The target is the DUF2007 domain-containing protein from Novispirillum itersonii.

Target sequence: MIEILRTNDVVLLSALEVELTVNHIDTVILDGCSSAAFGGIGMVARRLMVPADQEQEARRVYSDFMKVHG

Starting antibody Fv, numbered sequentially along each chain: VH: QVQLVQSGPEVKKPGASVKVSCKASGYTFTYDTISWVRQAPGQGLEWLGWILVSEGYTNYAQKFQGRVTMTTDTSTSTASMELRSLRSDDTAVYYCARKRLRRRPGEPPKPGWILDPWGQGTLVTVSS VL: DIQMTQSPVSLSASVGDRVTITCRASQSILKNLNWYQQKPGRAPKLLIYYASSLHTGGPSRFSGRGSETEFSLTISSLQPEDFATYYCQQTLQYPFTFGQGTKLEIK

A model of the two together, with the target as the first chain:
């Protein structure tokens, strides 16, 4: 799993999850305190993760998404 | 057909621990999340947490943090949830439920956290 | 935590009736709401996802609508197999809380 976005903005996160999903990219959202494997020092909010084999397409979708929402 | 088959009912005393298992069949248990949800008798549904099968990442509801452990064994396609330091108000039916991480060919995209299918449930009774 | 409040807690209806169940969130959840159907002694079954999308194989008489904080589930013509308890669930943020349920009984 590769991290695409880390944010406290749950509205932005939800909108991006939908955008990735409709572009056939699989997602999972992790809470910043959910697993020590994600470097559990300091409060990091939510992390939107994608499978590594979808990273390139996911980053392209993310980039286009942020042009409209960013 | 994907099915989640859970272990049988348990009777425990306060202070004990219980481990409920959930076996996936008809599907390779690879890129799924397994959520655990409980229902006390005559009451509604309560989410306990979930585990990402492939990497073992867990997210527990704060209410259960420190008392719950979720694990997976991909070789047997089994998820397990252990609840420790049992109290009488832990008496409930415990369900496992799947969110498929990887979309299957021909399925429409489905945004959000969708739980389908659910296991049949495991009654855990905690009584003196 | 986001609280989900369903209305009514129970209702009685006859086969063929149109029924509507409502669900209110304590804060905006956009369209991150699912509906589940649960029959006695059985596990919940996904019925509606993302507020208004019917899950694969679900009967077309079920429809969902709403956004932000106000949502409803409508059964256009009640069938005998629809007598069950219905739960909404928000999926915007952890913990993914459920409504308290609405029990639909035969009149």
């Amino acid at each position: 799993m590769i991290e695409i976005l880390r944010t406290n903005d749950v509205v932005l996160l939800s909108a991006l999850e939908v955008e990735l999903t409709v572009n056939h990219i699989d997602t999972v959202i992790l809470d910043g305190c959910s697993s020590a494997a994600f470097g559990g020092i300091g409060m990091v909010a939510r992390r939107l993760m994608v499978p590594a084999d979808q990273e390139q397409e996911a980053r392209r979708v993310y980039s286009d998404f942020m042009k409209v929402h960013g | 057909q994907v099915q989640l088959v859970q272990s049988g009912p348990e009777v425990k005393k306060p202070g004990a621990s219980v481990k409920v298992s959930c076996k996936a069949s008809g599907y390779t248990f690879t890129y799924d999340t397994i959520s655990w949800v409980r229902q006390a008798p005559g009451q509604g549904l309560e989410w306990l947490g979930w585990i990402l099968v492939s990497e073992g990442y867990t997210n527990y509801a704060q209410k259960f943090q420190g008392r719950v452990t979720m694990t997976t064994d991909t070789s047997t396609s089994t998820a397990s949830m252990e609840l420790r330091s049992l109290r009488s108000d832990d008496t409930a039916v415990y369900y496992c439920a799947r969110k498929r991480l990887r979309r299957r060919p021909g399925e429409p995209p489905k945004p959000g956290w969708i739980l389908d299918p659910w296991g049949q449930g495991t009654l855990v009774t905690v009584s003196s | 935590d986001i609280q989900m409040t369903q209305s009514p807690v129970s209702l009685s209806a006859s086969v063929g009736d149109r029924v509507t169940i409502t669900c209110r969130a304590s804060q905006s959840i956009l369209k991150n709401l699912n509906w589940y159907q649960q029959k006695p002694g059985r596990a919940p079954k996904l019925l509606i996802y993302y507020a208004s999308s019917l899950h694969t194989g679900g009967p077309s008489r079920f429809s969902g609508r709403g956004s932000e904080t106000e949502f409803s589930l409508t059964i256009s013509s009640l069938q005998p197999e629809d007598f069950a308890t219905y739960y909404c669930q928000q999926t915007l943020q952890y913990p993914f809380t459920f409504g308290q349920g609405t029990k639909l009984e035969i009149k």

All structures and binding outcomes here are computed predictions, untested by experiment.

## Trial 1: heavy-chain W113H

Heavy-chain W113H is predicted to bind more tightly than the starting design. In CDR-H3, Trp113 rests against target Val28, whereas the smaller histidine makes no lasting contact, so the contacts do not explain the gain. This variant becomes the parent sequence.

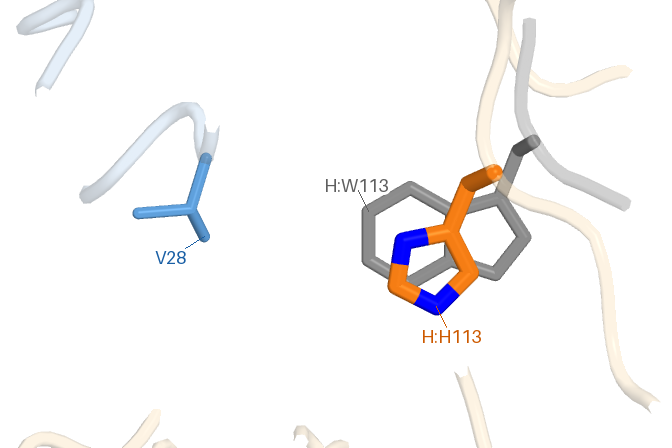
Heavy-chain W113H beside target Val28, with the old side chain gray, the new one orange and the target blue. Dashes in these pictures mark polar contacts in a single prediction; the discussion ignores those that don't recur across predictions.

## Trial 2: heavy-chain N59W and G112K, light-chain Y94F

Consider these substitutions together: predicted affinity falls sharply. Heavy-chain Trp59 hydrogen-bonds to target Asp31, whose backbone Asn59 bonds. Heavy-chain Lys112 touches target Glu17 but loses glycine's backbone hydrogen bond to it. Light-chain Phe94, lacking tyrosine's hydroxyl, loses the bond to the target Ile29 backbone. The lost bonds may matter, but no single cause is isolated.

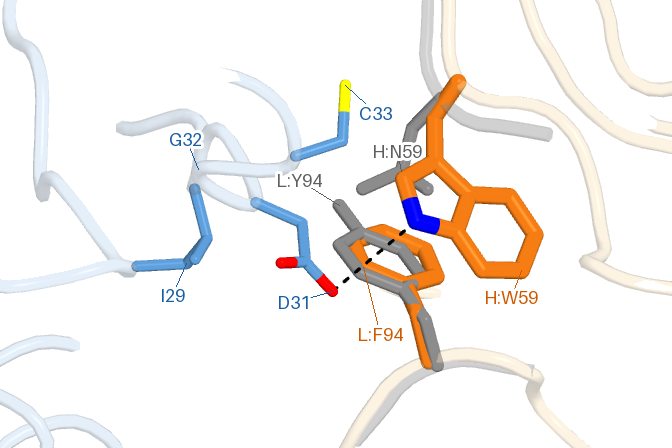
Light-chain Y94F and heavy-chain N59W with target Ile29, Asp31, Gly32 and Cys33.

## Trial 3: heavy-chain L52T and P111N, light-chain Y94R

The computed verdict on this trio is a severely impaired binder, with no reliable placement on the target. In the parent sequence, heavy-chain Leu52 grazes target Met1 and Val28, heavy-chain Pro111 meets target Val18 and Thr21, and light-chain Tyr94 engages target Ile29 and Asp31. Every replacement is more polar, which may disrupt packing.

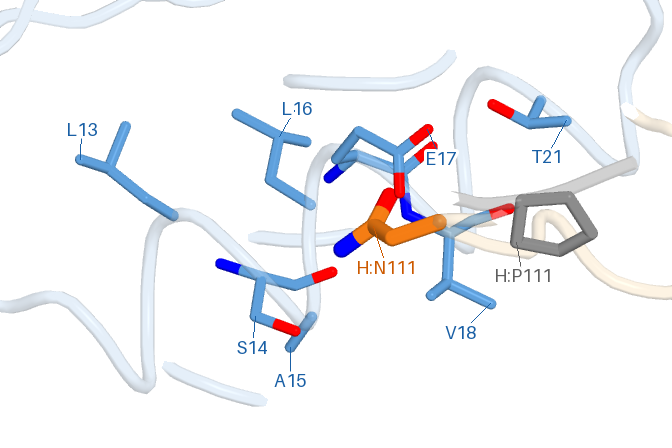
Heavy-chain P111N, laid onto the parent's pose, near target Glu17, Val18 and Thr21.

## Trial 4: heavy-chain K99R and I114P, light-chain L92I

This combination is expected to bind more tightly. Heavy-chain Lys99 only brushes target Thr27, while Arg99 hydrogen-bonds to its backbone and side chain and forms a salt bridge with target Glu17. Light-chain Ile92 keeps leucine's contact with target Val10 and adds Ser14; heavy-chain position 114 stays out of contact.

Arginine's broad hydrogen-bonding group plausibly helps, though the credit cannot be divided here. All three substitutions enter the parent sequence.

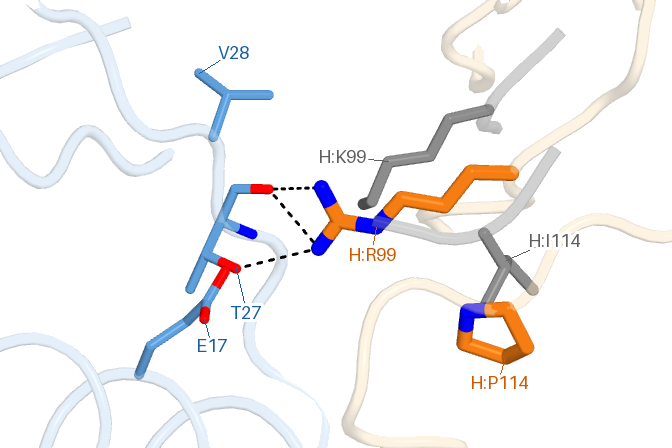
Heavy-chain K99R and I114P with target Glu17, Thr27 and Val28.

## Trial 5: light-chain H55Q

With light-chain H55Q, predicted affinity is essentially unchanged. Neither residue at this CDR-L2 position holds a contact with the target, which fits the result. The parent sequence keeps histidine.

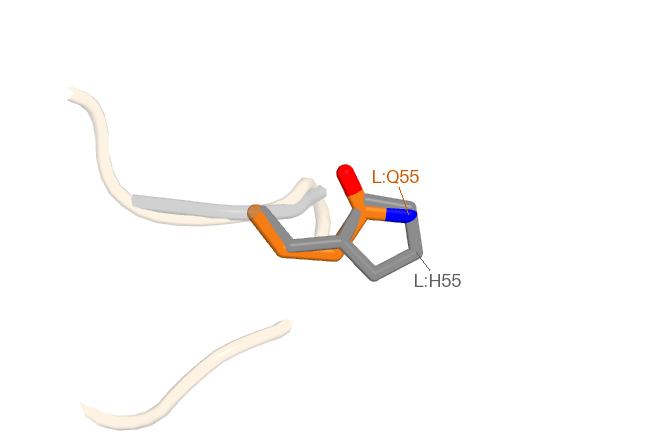
Light-chain H55Q, with no target residue close enough to draw.

## Trial 6: light-chain L30K

Light-chain L30K is modelled as a much poorer binder. Leu30, in CDR-L1, lies against Val11 on the target helix; with lysine, the complex has no dependable arrangement. A charge probably suits this nonpolar spot badly.

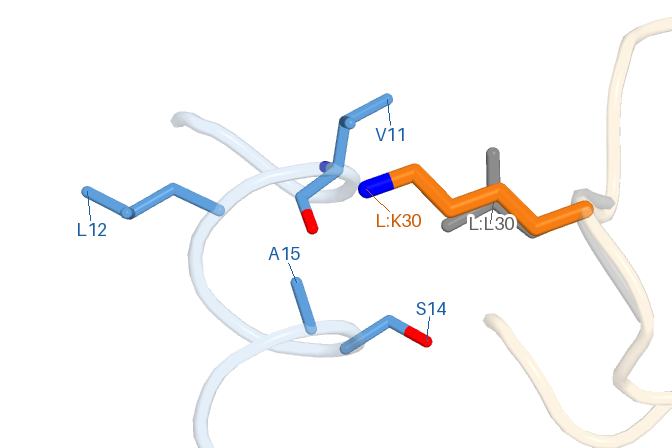
Light-chain L30K, laid onto the parent's pose, near target Val11, Leu12, Ser14 and Ala15.

## Trial 7: heavy-chain L52Y and R102Y, light-chain I92T

Together these substitutions give far looser predicted binding. Heavy-chain Tyr102 loses arginine's salt bridges to target Asp26 and Asp53, although neighboring Arg103 takes them over. Light-chain Thr92 gives up target Ser14 and only skims Val10, while heavy-chain Tyr52 adds target Val28 to its Met1 contact. Rearranged charge pairing or weaker helix packing could be responsible, but the effects are entangled.

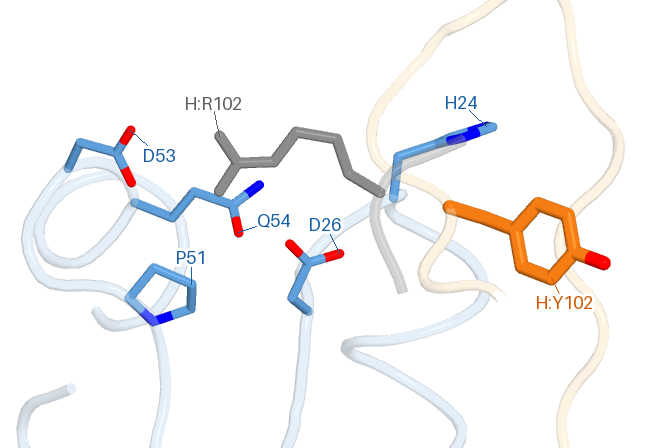
Heavy-chain R102Y with target His24, Asp26, Pro51, Asp53 and Gln54.

## Trial 8: heavy-chain L52F

Take heavy-chain L52F: computed affinity stays about level. In CDR-H2, phenylalanine keeps leucine's contact with target Met1 and adds Val28. Nearby, heavy-chain Tyr57 loses target Ala36, and heavy-chain Thr58 loses its backbone hydrogen bonds to target Ser35. Gains and losses may cancel, and leucine stays.

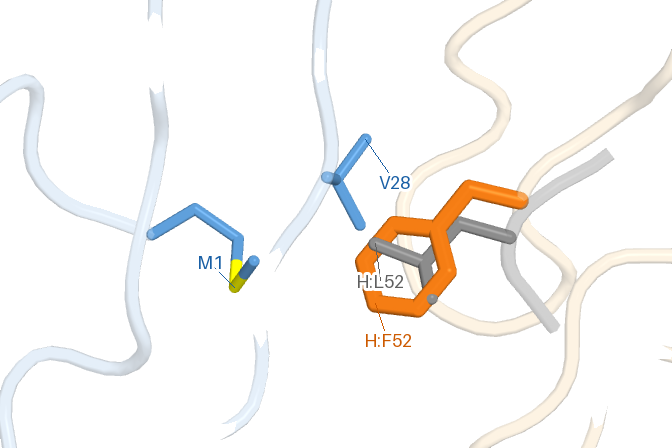
Heavy-chain L52F with target Met1 and Val28.

## Trial 9: light-chain L30T

The prediction for light-chain L30T is an impaired binder. Threonine still meets target Val11, but being shorter and more polar than leucine, it probably covers that hydrophobic side chain less well.

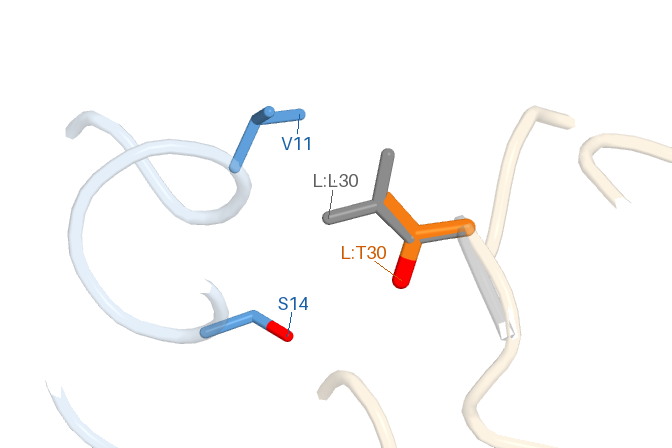
Light-chain L30T with target Val11 and Ser14.

## Trial 10: light-chain L30Y

Light-chain L30Y is expected to bind more loosely than the parent sequence. Tyrosine fails to keep leucine's contact with target Val11, suggesting that shape matters more here than bulk.

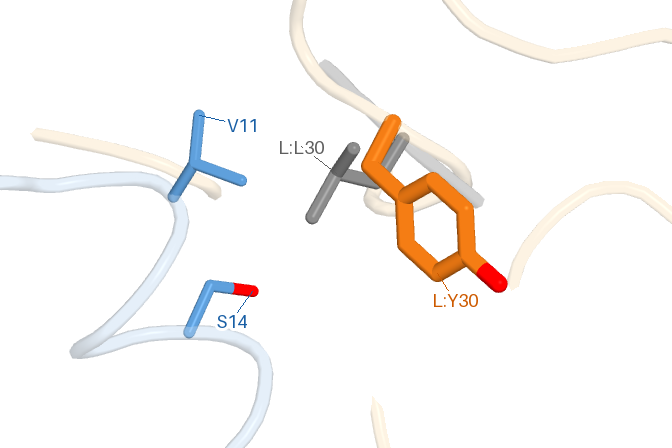
Light-chain L30Y with target Val11 and Ser14.

## Trial 11: heavy-chain R99N

Consider heavy-chain R99N: predicted affinity drops steeply. Asparagine, short and neutral, keeps none of arginine's links to target Glu17 and Thr27. The antibody shifts, and CDR-H2 loses contacts with target Ser35 and Ala36. Arginine's reach appears to help seat the binder.

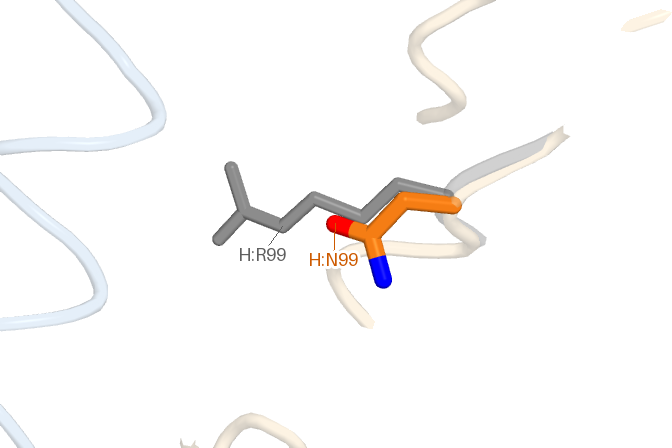
Heavy-chain R99N, with the parent laid onto the new pose and no target residue close enough to draw.

## Trial 12: light-chain L30P

Light-chain L30P is computed to be a greatly weakened binder. Proline retains the contact with target Val11, but CDR-H2 contacts with target Ser35 and Ala36 vanish as CDR-H3 gains others with target Val28 and Thr21. The local contact does not explain the loss; proline's constrained backbone may alter how the antibody sits.

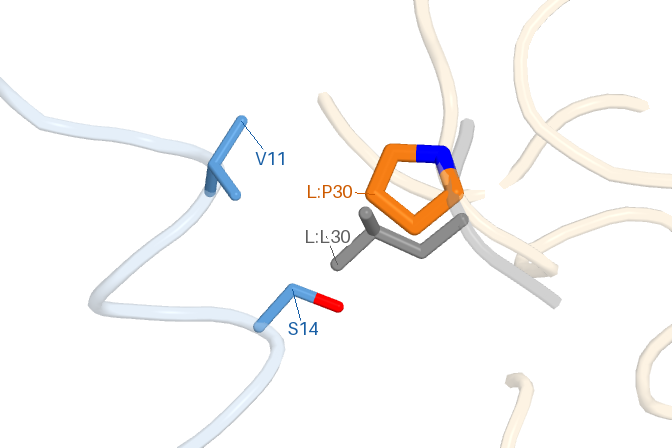
Light-chain L30P with target Val11 and Ser14.

## Trial 13: heavy-chain R99T

Heavy-chain R99T gives much looser predicted binding. Like asparagine, threonine loses target Glu17 and Thr27, and heavy-chain Thr58 again releases target Ser35. Both results suggest that this position needs a long, positively charged hydrogen-bond donor.

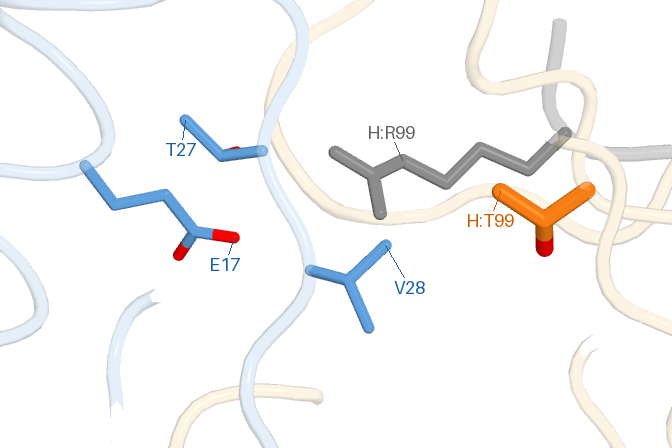
Heavy-chain R99T with target Glu17, Thr27 and Val28.

## Trial 14: heavy-chain L52P

With heavy-chain L52P, modelled affinity is greatly lowered. Leucine leans on target Met1, but the proline variant yields no trustworthy complex to compare. Proline lacks a backbone NH and may distort CDR-H2.

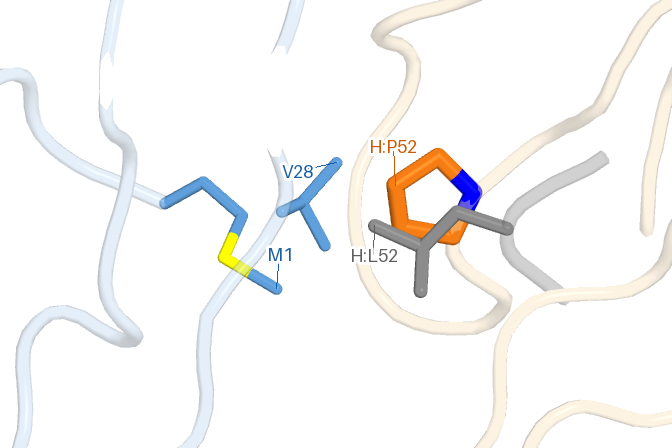
Heavy-chain L52P with target Met1 and Val28.

## Trial 15: light-chain Y94R

On its own, light-chain Y94R makes a far poorer binder in the prediction. In CDR-L3, arginine gains a salt bridge to target Asp31 but loses tyrosine's packing against target Ile29 and the hydrogen bond to its backbone. CDR-H2 contacts with target Ser35 and Ala36 also go. The charge pair apparently cannot replace the ring and hydroxyl.

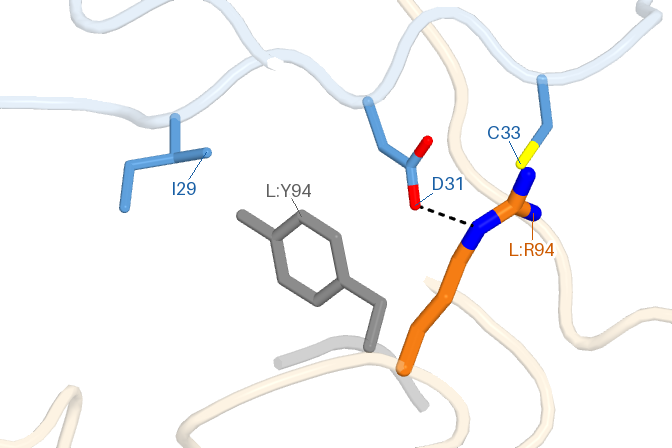
Light-chain Y94R with target Ile29, Asp31 and Cys33.

## Trial 16: heavy-chain L52V

Heavy-chain L52V is predicted to bind far more loosely. Valine contacts target Val28 instead of Met1, and heavy-chain Arg102 loses its backbone hydrogen bond to target Asp26. Since leucine and phenylalanine both reach Met1 and fare alike, valine may simply be too short.

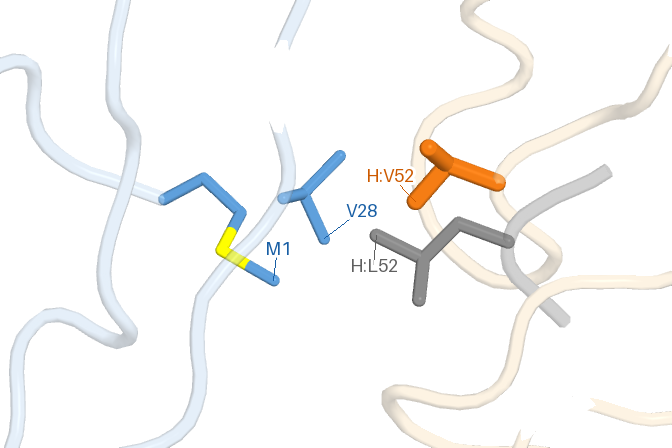
Heavy-chain L52V with target Met1 and Val28.

## Trial 17: heavy-chain R104P

Consider heavy-chain R104P: predicted affinity rises. Arg104 has no persistent target contact, and proline only grazes target His24. Elsewhere, heavy-chain Arg102 gains packing against target Asp26 and Pro51, while heavy-chain Arg99 loses its salt bridge to target Glu17. Proline may act indirectly by stiffening CDR-H3, and it is carried forward.

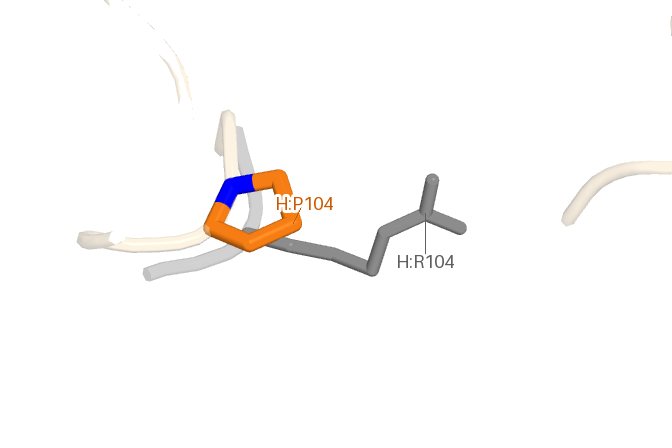
Heavy-chain R104P, with no target residue close enough to draw.

## The final design and what the target favors

The best design combines heavy-chain K99R, R104P, W113H and I114P with light-chain L92I. It is predicted to bind far better than the start, with moderate confidence in the modelled interface.

Final sequence: VH: QVQLVQSGPEVKKPGASVKVSCKASGYTFTYDTISWVRQAPGQGLEWLGWILVSEGYTNYAQKFQGRVTMTTDTSTSTASMELRSLRSDDTAVYYCARRRLRRPPGEPPKPGHPLDPWGQGTLVTVSS VL: DIQMTQSPVSLSASVGDRVTITCRASQSILKNLNWYQQKPGRAPKLLIYYASSLHTGGPSRFSGRGSETEFSLTISSLQPEDFATYYCQQTIQYPFTFGQGTKLEIK

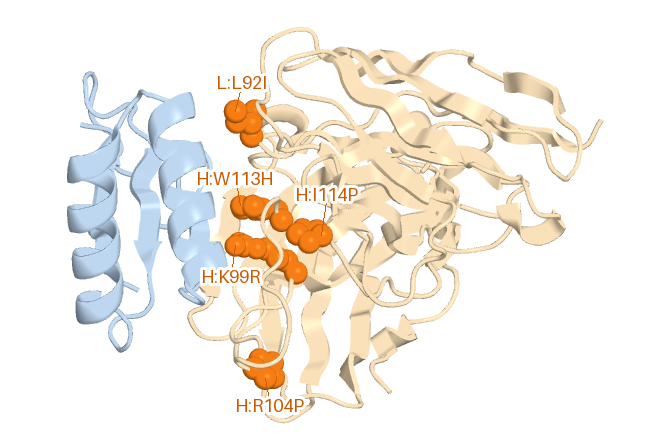
The final complex, target pale blue and binder pale orange, with side chains that differ from the start as orange spheres.

In heavy-chain CDR-H3, the predictions favor Arg99 bonding to target Thr27; its salt bridge to target Glu17 seems dispensable, and heavy-chain His113 bonds that glutamate in the final model. Heavy-chain Arg102 pairs with target Asp26 and Asp53, with proline favored nearby at 104, while heavy-chain Pro109 and Pro111 lie along the target helix. Heavy-chain position 52 favors a hydrophobic side chain long enough to reach target Met1.

On the light chain, the predictions favor Leu30 against target Val11, an aliphatic residue at 92 against target Val10, and Tyr94 bonding to the target Ile29 backbone. They argue against short side chains at heavy-chain 52 and 99, proline at heavy-chain 52 or light-chain 30, and positive charge at light-chain 30 or 94, even where it adds a salt bridge.